# Redesigning an Antibody Fv Against a Ralstonia Phage Tail Protein

The target, a phage tail protein from Ralstonia: MTTFYRDADIPAMLADFGVPVAFDGITDQKGIVDYVDSVTLKENGIAGVVNKAITVQLQTSAFPSLVANNAIQKRIVVDGVTYTVRDRLQQTDGAMTHLLCTN

The starting Fv, numbered sequentially along each chain: VH: DVQLQQSGAELVRPGASVKLSCKASGYTKGPGVMHWVKQTPVHGLEWIGAINLERDRAAYSQKFKGKATKTADKSSSTAYMELRSLTSEDSAVYYCTIQVQKRNHVRYWGQGTLVTVSS VL: DIVMTQSPKSMSMSVGERVTLSCKASENLLYRISWYQQKPEQSPKLLIYGIRTRFTGVPDRFTGSGSATDFTLTLSSVQAEDLADYYCGQDSLLFMTFGAGTKLELK

Predicted structure:
């Protein structure tokens, strides 16, 4: 039960469950969105969150900034809303990257 | 509110198949993702897979690929899971659970279906 | 490949005691951690999400805390109705991952 992403047909899951994402000049991709409690972020030293905080899961290979691990502070549009990337975590197998985004 | 009603308990013989159902009601809008979770005393809660109720498309954990098949009936808001080639290792309580899209932290669980595999 | 490790496996408590349950993740969850309560003969119920946010109706004696990979659930004063199994987990649209659980028993 530790190999979920490889066996879950990740591109199909993103297409079926994801929301539109525009990032790195790429506009034809989707991501899986979770909303993050702003109180939780503030208490962990991520101050200044005024509006929303989300995590978005993206296929790493689809975005040059994710492959290069150079996404922090860049702008990303998620489901029509613009955010700034604050943190990232690439999953162990490298296939997916999780971004913490705020606006 | 969302309510999930699961099919009744099953007593089946080894080698047989069983088809479990989970009907969502009170479900408001947008594509819902129905997850299936197995629970045994030995392994605790194990994720089996998920299905998009809108598109009748499924994903499976590695462990359950080939064992479980998930389908959906959009018109009745019902997800199905078929378990095949049953062994005693498949005896468990099976839950369906749904996370309402765009309210990702709100999650509802069905009451569980006990499956007992015995000769 | 996320592994959630819970401790202790079980504990026996008296009403009114303070309890702390531990959950460690093999990877940073980026705040995507939840706690579930499962009472005997019942389905799991969401208690806490986003590390520390209580779900609607959850008593304030339940407190989540932690960061990165180390998380705790604290009950400030255990009540008889808190007899249950407690699970931590990652919970998303894509998949779910759970710890093995902690059984809370009354003496």
């Amino acid at each position: 039960m530790t190999t979920f992403y490889r066996d879950a047909d990740i591109p199909a899951m993103l297409a079926d469950f994801g929301v539109p994402v525009a990032f790195d000049g790429i506009t034809d991709q989707k991501g899986i969105v979770d909303y993050v409690d702003s109180v939780t972020l503030k208490e962990n030293g991520i101050a200044g969150v005024v509006n929303k905080a989300i995590t978005v899961q993206l296929q790493t290979s689809a975005f040059p900034s994710l492959v290069a691990n150079n996404a922090i502070q860049k702008r990303i549009v998620v489901d029509g809303v613009t955010y700034t990337v604050r943190d990232r975590l690439q999953q162990t197998d490298g296939a997916m990257t999780h971004l913490l985004c705020t606006n | 509110d969302v309510q999930l009603q699961q099919s009744g308990a099953e007593l089946v013989r080894p080698g047989a198949s069983v088809k479990l159902s989970c009907k969502a009601s009170g479900y408001t809008k947008g594509p819902g993702v129905m997850h299936w979770v197995k629970q045994t005393p030995v392994h605790g809660l194990e994720w089996i897979g998920a299905i998009n109720l809108e598109r009748d498309r499924a994903a499976y954990s590695q462990k359950f690929k080939g064992k479980a098949t998930k389908t959906a009936d959009k018109s009745s808001s019902t997800a199905y899971m078929e378990l095949r080639s049953l062994t005693s290792e498949d005896s468990a309580v099976y839950y369906c659970t749904i996370q309402v899209q765009k309210r990702n932290h709100v999650r509802y669980w069905g009451q569980g279906t006990l499956v007992t595999v015995s000769s | 490949d996320i592994v959630m490790t819970q401790s202790p496996k079980s504990m026996s408590m008296s009403v009114g005691e303070r309890v702390t349950l531990s959950c460690k993740a093999s990877e940073n969850l980026l705040y995507r951690i939840s706690w579930y309560q499962q009472k005997p003969e019942q389905s799991p119920k969401l208690l806490i999400y986003g590390i520390r946010t209580r779900f609607t109706g959850v008593p304030d004696r339940f407190t989540g805390s932690g960061s990165a990979t180390d998380f705790t659930l604290t009950l400030s004063s255990v009540q008889a109705e808190d007899l249950a199994d407690y699970y931590c987990g990652q919970d998303s649209l894509l998949f779910m991952t759970f710890g093995a659980g902690t059984k809370l028993e009354l003496k």

All structures and binding outcomes described here are computed predictions, not measurements.

## 1. CDR-H1 and CDR-H2

Heavy-chain Val33→Trp and Arg57→Trp reduce predicted target engagement relative to the incumbent, the best design so far. Val33 packs against target Phe17, and Arg57 forms a salt bridge with target Asp16. The candidate has no reliable pose; added bulk or lost charge may be responsible.

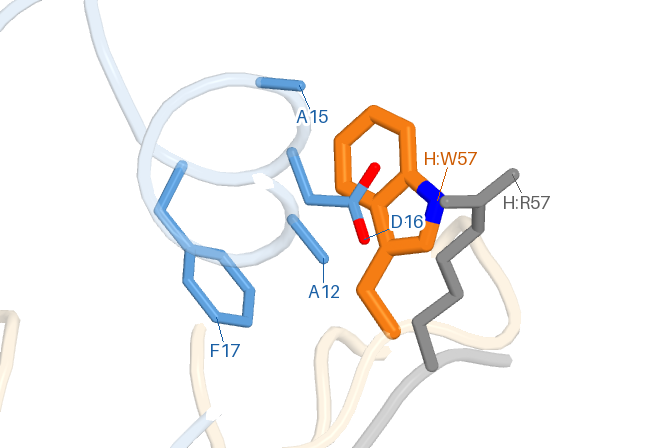
Heavy-chain Arg57→Trp overlaid on the earlier pose near target Asp16 and Phe17, with the old side chain gray, the new orange and the target blue. Only one of the repeated predictions is pictured each time, with dashes for its possible hydrogen bonds; the text follows the consensus of the predictions, so the two can differ.

## 2. CDR-H2 and CDR-L1

Set against the incumbent, heavy-chain Arg55→Asp with light-chain Arg32→Lys is far inferior in predicted binding. The arginines respectively lie against target Asp16 and hydrogen-bond to target His98. No dependable pose emerges. Repulsion between the aspartates is plausible, though neither change is tested alone.

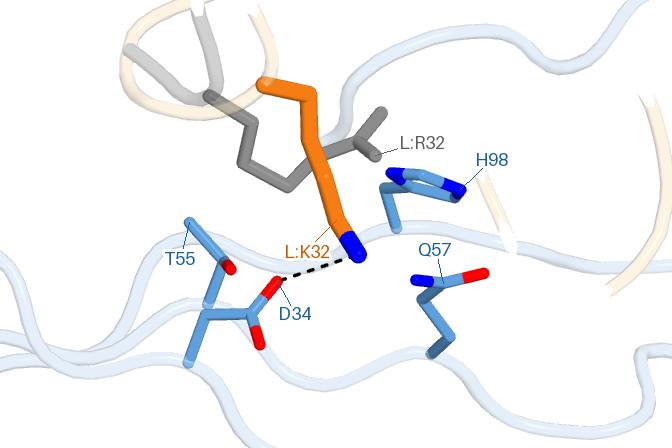
Light-chain Arg32→Lys near target Asp34, Thr55 and His98.

## 3. CDR-L3

Light-chain Leu94→Asp leaves the predicted hold looser. Leucine rests against target Tyr5 and Met13, whereas the candidate cannot be placed reliably. Burying a carboxylate against this hydrophobic surface is probably costly.

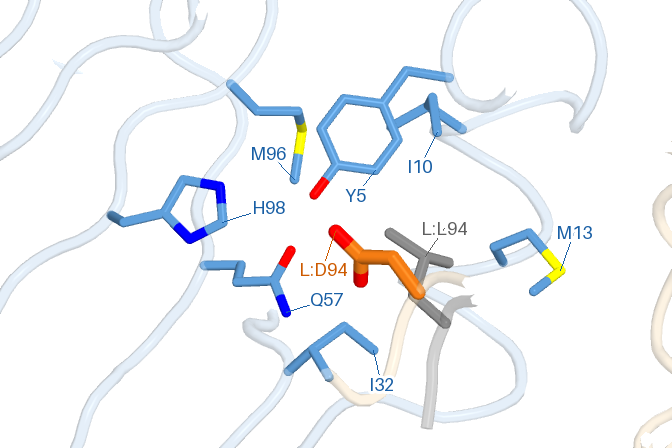
Light-chain Leu94→Asp overlaid on the earlier pose near target Tyr5 and Met13.

## 4. CDR-H2 and CDR-L3

With heavy-chain Arg57→Glu and light-chain Leu94→Glu, the modelled hold is far weaker. The pose is again uncertain. One acid replaces the salt-bridge partner of target Asp16 and the other a hydrophobic contact, so both may contribute.

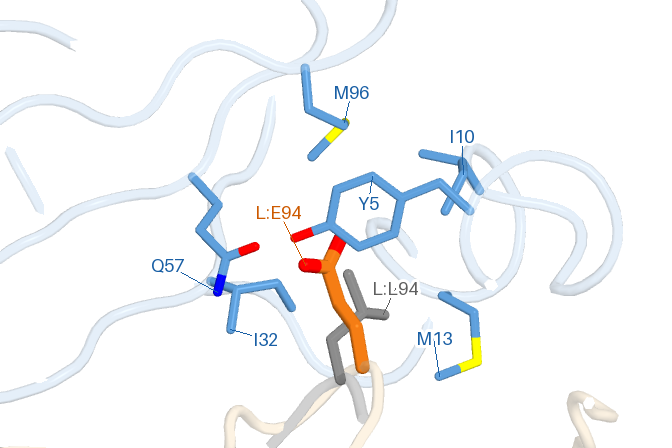
Light-chain Leu94→Glu overlaid on the earlier pose near target Tyr5, Met13 and Ile32.

## 5. CDR-L1

When light-chain Tyr31→Phe is introduced, predicted binding improves, and the candidate becomes the incumbent. Both rings pack against target Val36, Thr40, Asn44 and Leu100, a partly hydrophobic pocket that may accommodate the hydroxyl poorly. Nearby, light-chain Arg52 gains a hydrogen bond to target Asn44, although bonds to target Thr40 and Asp37 disappear.

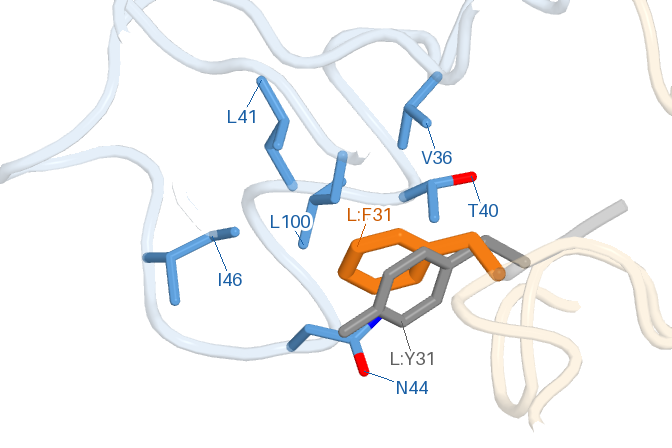
Light-chain Tyr31→Phe among target Val36, Thr40, Asn44 and Leu100.

## 6. CDR-H2 and CDR-L3

Heavy-chain Arg55→Gly with light-chain Leu93→Ser likely makes a looser binder. Glycine gives up the contact with target Asp16. Serine adds hydrogen bonds to target Asp34 and the Val33 backbone but no longer covers Ile32. The lost packing may outweigh the new bonds.

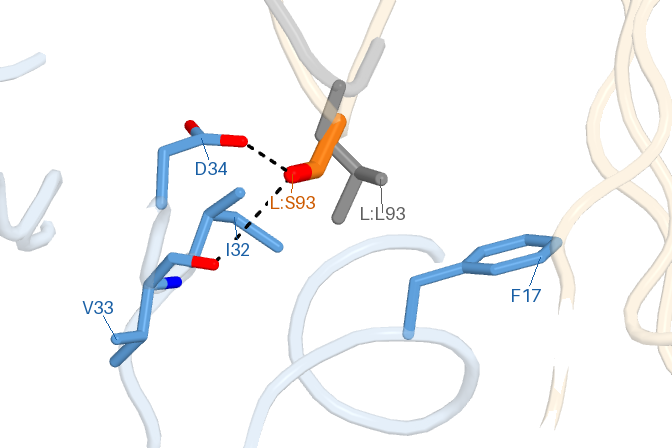
Light-chain Leu93→Ser beside target Ile32, Val33 and Asp34.

## 7. CDR-L1 and the light-chain framework

Light-chain Leu29→Ile and Tyr49→Leu lower predicted engagement. Neither residue at position 29 touches the target consistently, but Tyr49 packs against and hydrogen-bonds to target Asp37, contacts that leucine lacks. The pose also shifts, and heavy-chain Asn52 loses its bond to the target Asp16 backbone.

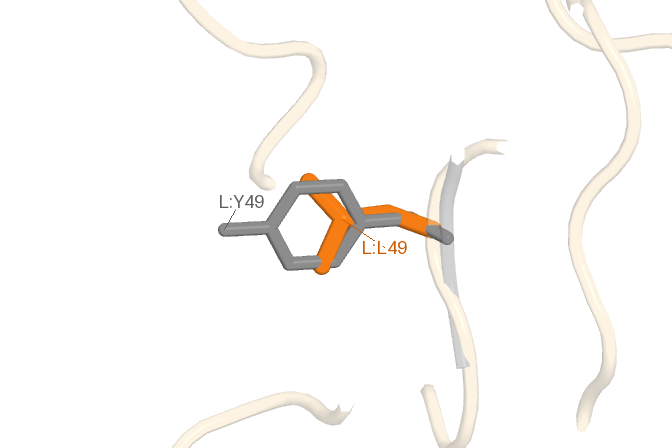
Light-chain Tyr49→Leu, with the earlier binder overlaid on the new pose and no target residue near enough to show.

## 8. CDR-H3

The heavy-chain Gln99→Lys candidate is superior in computed binding and replaces the incumbent. Glutamine makes no lasting contact, whereas lysine forms a salt bridge with target Asp34. This added charge pairing probably explains the gain.

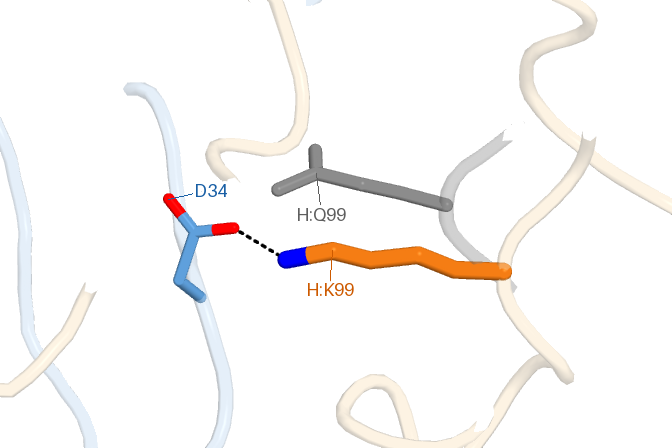
Heavy-chain Gln99→Lys beside target Asp34.

## 9. CDR-L1 and the light-chain framework

Light-chain Asn28→Tyr and Tyr49→Arg leave the predicted hold about as it was, so neither is kept. Position 28 still packs against target Leu89, while Arg49 substitutes a salt bridge for tyrosine's contacts with target Asp37. That acid seems to accept either hydrogen-bond donor.

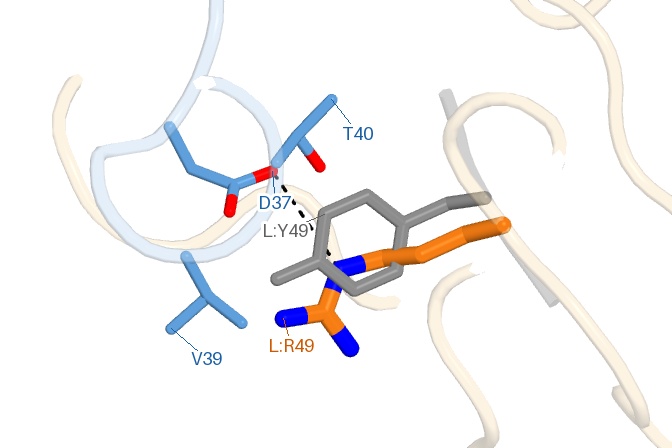
Light-chain Tyr49→Arg near target Asp37, Val39 and Thr40.

## 10. CDR-H2

In the heavy-chain Asn52→Met candidate, the modelled hold is weaker. Methionine preserves packing against target Phe17 but cannot reproduce asparagine's hydrogen bond to the target Asp16 backbone, which suggests that the amide matters.

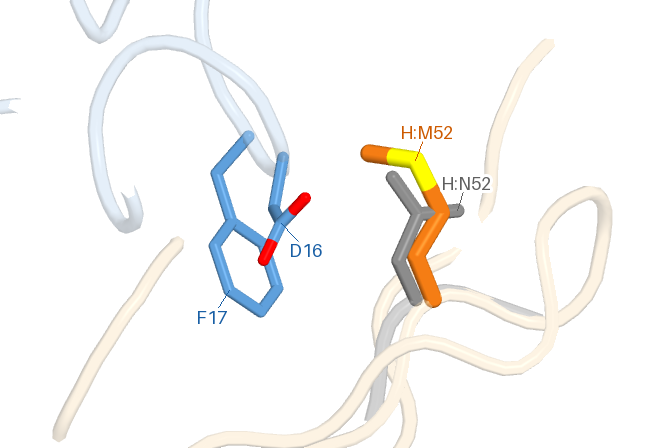
Heavy-chain Asn52→Met beside target Asp16 and Phe17.

## 11. CDR-L2 and CDR-L3

When light-chain Arg52→Ser and Leu93→Thr enter together, predicted binding improves, and both are carried forward. Ser52 trades arginine's contacts with target Glu43 and Asn44 for a hydrogen bond to Glu43. Thr93 adds the bonds to target Val33 and Asp34 that serine made, yet still packs against Ile32, presumably through its methyl group. The two contributions cannot be separated.

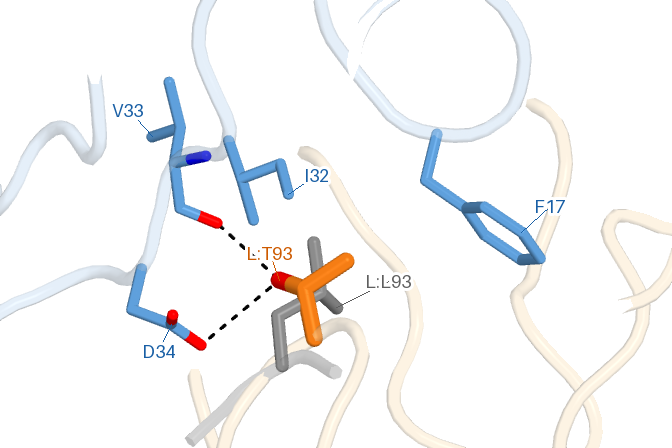
Light-chain Leu93→Thr beside target Ile32, Val33 and Asp34.

## 12. CDR-H2 and CDR-L3

Heavy-chain Asn52→Leu with light-chain Leu94→Val is expected to give a looser binder. Valine retains leucine's current partners, target Met13, Phe17 and Ile32. Leu52, like methionine, forfeits the bond to the target Asp16 backbone, making it the likelier cause.

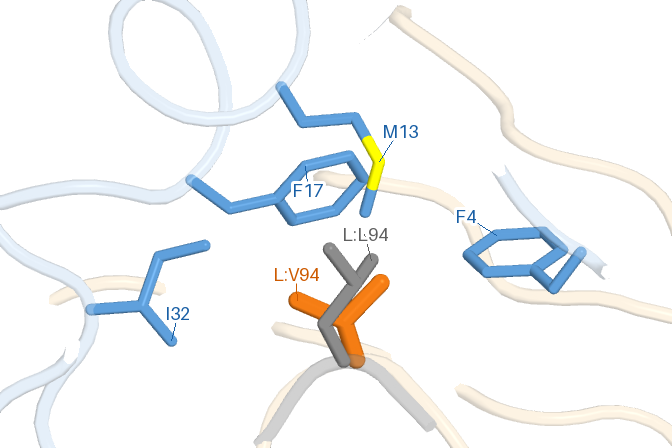
Light-chain Leu94→Val among target Met13, Phe17 and Ile32.

## 13. CDR-H3 and CDR-L3

Heavy-chain Arg103→Trp and light-chain Thr93→Met reduce computed engagement. Where arginine only grazes target Tyr35, tryptophan packs against both Tyr35 and Lys52. Met93, however, keeps only its backbone bond to target Asp34, and losing threonine's hydroxyl bonds and packing may cost more than tryptophan supplies.

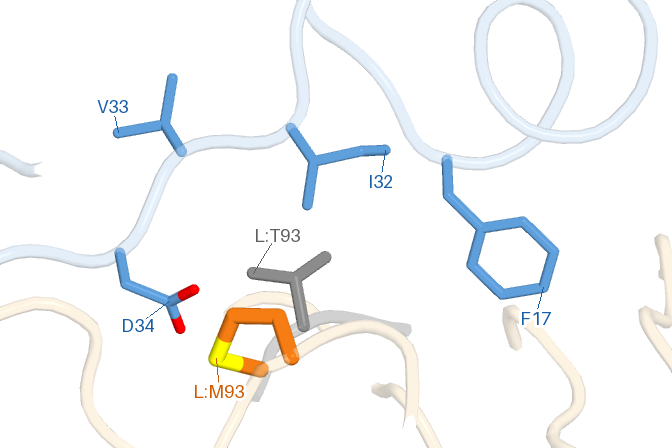
Light-chain Thr93→Met near target Ile32, Val33 and Asp34.

## 14. CDR-H2 and CDR-L3

Heavy-chain Arg55→Ile with light-chain Phe95→Tyr is superior in predicted binding and becomes the incumbent. Isoleucine still packs against target Asp16 while removing a positive charge near target Lys30, possibly easing repulsion. Tyr95 keeps target Phe4 and Tyr5 but loses Met13. Heavy-chain Asn104 also gains hydrogen bonds to target Val33 and Asp34. Neither change can claim sole credit.

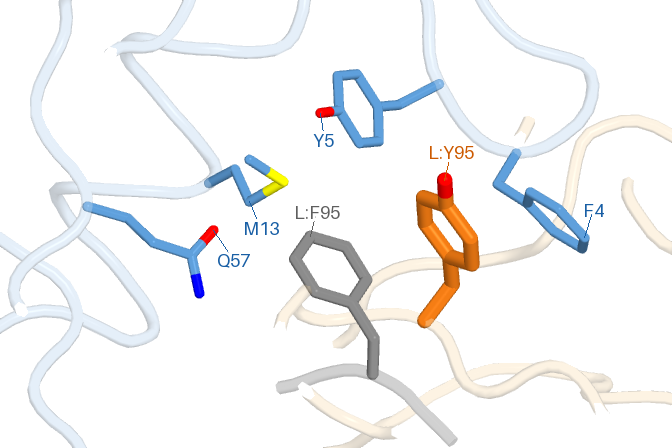
Light-chain Phe95→Tyr near target Phe4, Tyr5 and Met13.

## 15. CDR-H3 and CDR-L1

Heavy-chain His105→Ser and light-chain Arg32→Gln leave the modelled hold essentially level, and the incumbent stays. Ser105 exchanges packing against target Asp37 for a hydrogen bond to the Tyr35 backbone. Gln32 exchanges packing against target Asp34 for a bond to Thr55. These trades appear to balance.

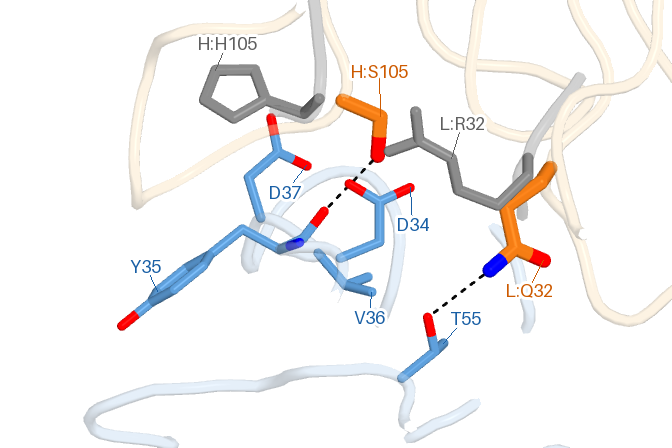
Light-chain Arg32→Gln and heavy-chain His105→Ser near target Asp34, Tyr35, Asp37 and Thr55.

## 16. CDR-L1

With light-chain Phe31→Ile, the predicted hold is weaker. Isoleucine keeps target Val36 and Leu100 and picks up Thr55, but loses Thr40, Asn44 and Ile46. Hydrophobicity alone seems insufficient without a ring to span the pocket. Heavy-chain Asn104 also loses its bonds to target Val33 and Asp34.

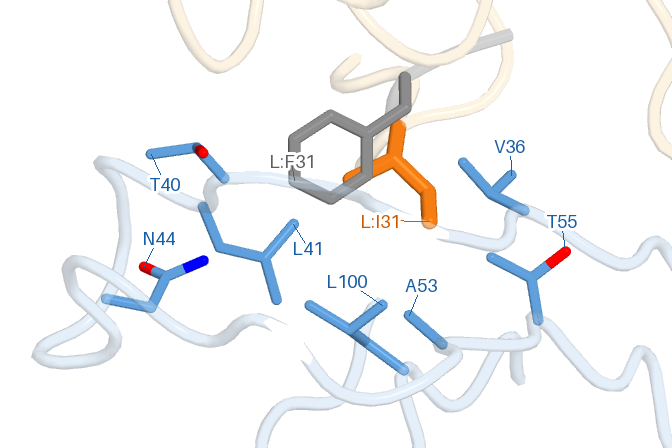
Light-chain Phe31→Ile near target Val36, Thr40, Asn44 and Leu100.

## 17. CDR-L3

When light-chain Ser92→Phe is introduced, computed binding holds steady, and serine is retained. The ring packs against target Leu89, Gln91 and His98, but the backbone keeps only its bond to Gln57, dropping that to His98. Light-chain Leu30 also loses target His98, so the new packing may merely replace existing contacts.

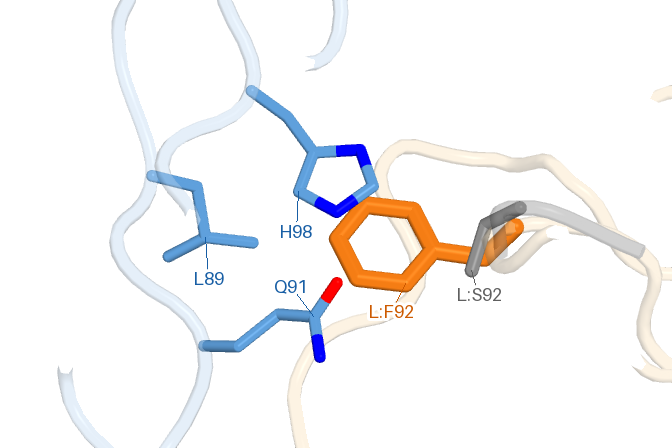
Light-chain Ser92→Phe against target Leu89, Gln91 and His98.

## 18. CDR-L1 and CDR-L3

Light-chain Arg32→Gln with Tyr95→Gln likely makes the binder neither tighter nor looser, and is not adopted. Gln32 again moves from target Asp34 to Thr55, while Gln95 keeps target Phe4 but loses Tyr5. New hydrogen bonds from heavy-chain His105 to target Asp34 and Tyr35 may offset the losses.

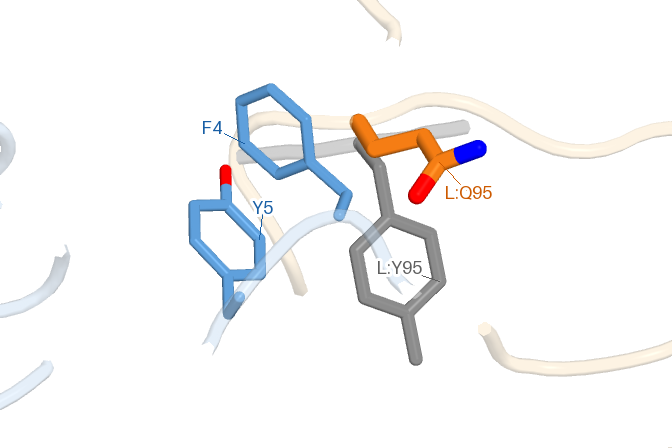
Light-chain Tyr95→Gln near target Phe4 and Tyr5.

## The final design and what the target favors

Candidate 14 is the best overall, with a confidently modelled interface and predicted binding far better than at the start. It carries heavy-chain Arg55→Ile and Gln99→Lys, and light-chain Tyr31→Phe, Arg52→Ser, Leu93→Thr and Phe95→Tyr.

Final sequence: VH: DVQLQQSGAELVRPGASVKLSCKASGYTKGPGVMHWVKQTPVHGLEWIGAINLEIDRAAYSQKFKGKATKTADKSSSTAYMELRSLTSEDSAVYYCTIKVQKRNHVRYWGQGTLVTVSS VL: DIVMTQSPKSMSMSVGERVTLSCKASENLLFRISWYQQKPEQSPKLLIYGISTRFTGVPDRFTGSGSATDFTLTLSSVQAEDLADYYCGQDSTLYMTFGAGTKLELK

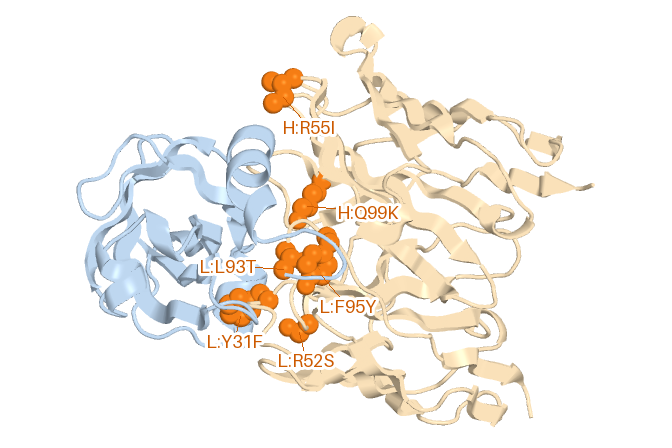
The final complex, with the target pale blue, the binder pale orange and the changed side chains as orange spheres.

The predictions favor hydrophobic side chains at two sites: light-chain Phe31 in the pocket bounded by target Val36, Ile46 and Leu100, and light-chain Leu94 against target Met13 and Phe17. Around these, they favor donors matched to the target's acidic groups and backbone. Heavy-chain Lys99 pairs with target Asp34, heavy-chain Arg57 and Asn52 engage the side chain and backbone of target Asp16, and light-chain Tyr49 meets target Asp37.

Evidence from paired changes, which is less certain, supports a side chain that packs without charge at heavy-chain 55 and small hydroxyl-bearing residues at light-chain 52 and 93, preferably threonine at 93. Light-chain 28, 32, 92 and 95 and heavy-chain 105 appear more tolerant.

The predictions disfavor acids at light-chain 94, isoleucine in place of the ring at light-chain 31, and nonpolar replacements for heavy-chain Asn52. Acids facing target Asp16 and the loss of the donor at light-chain 49 are probably also best avoided.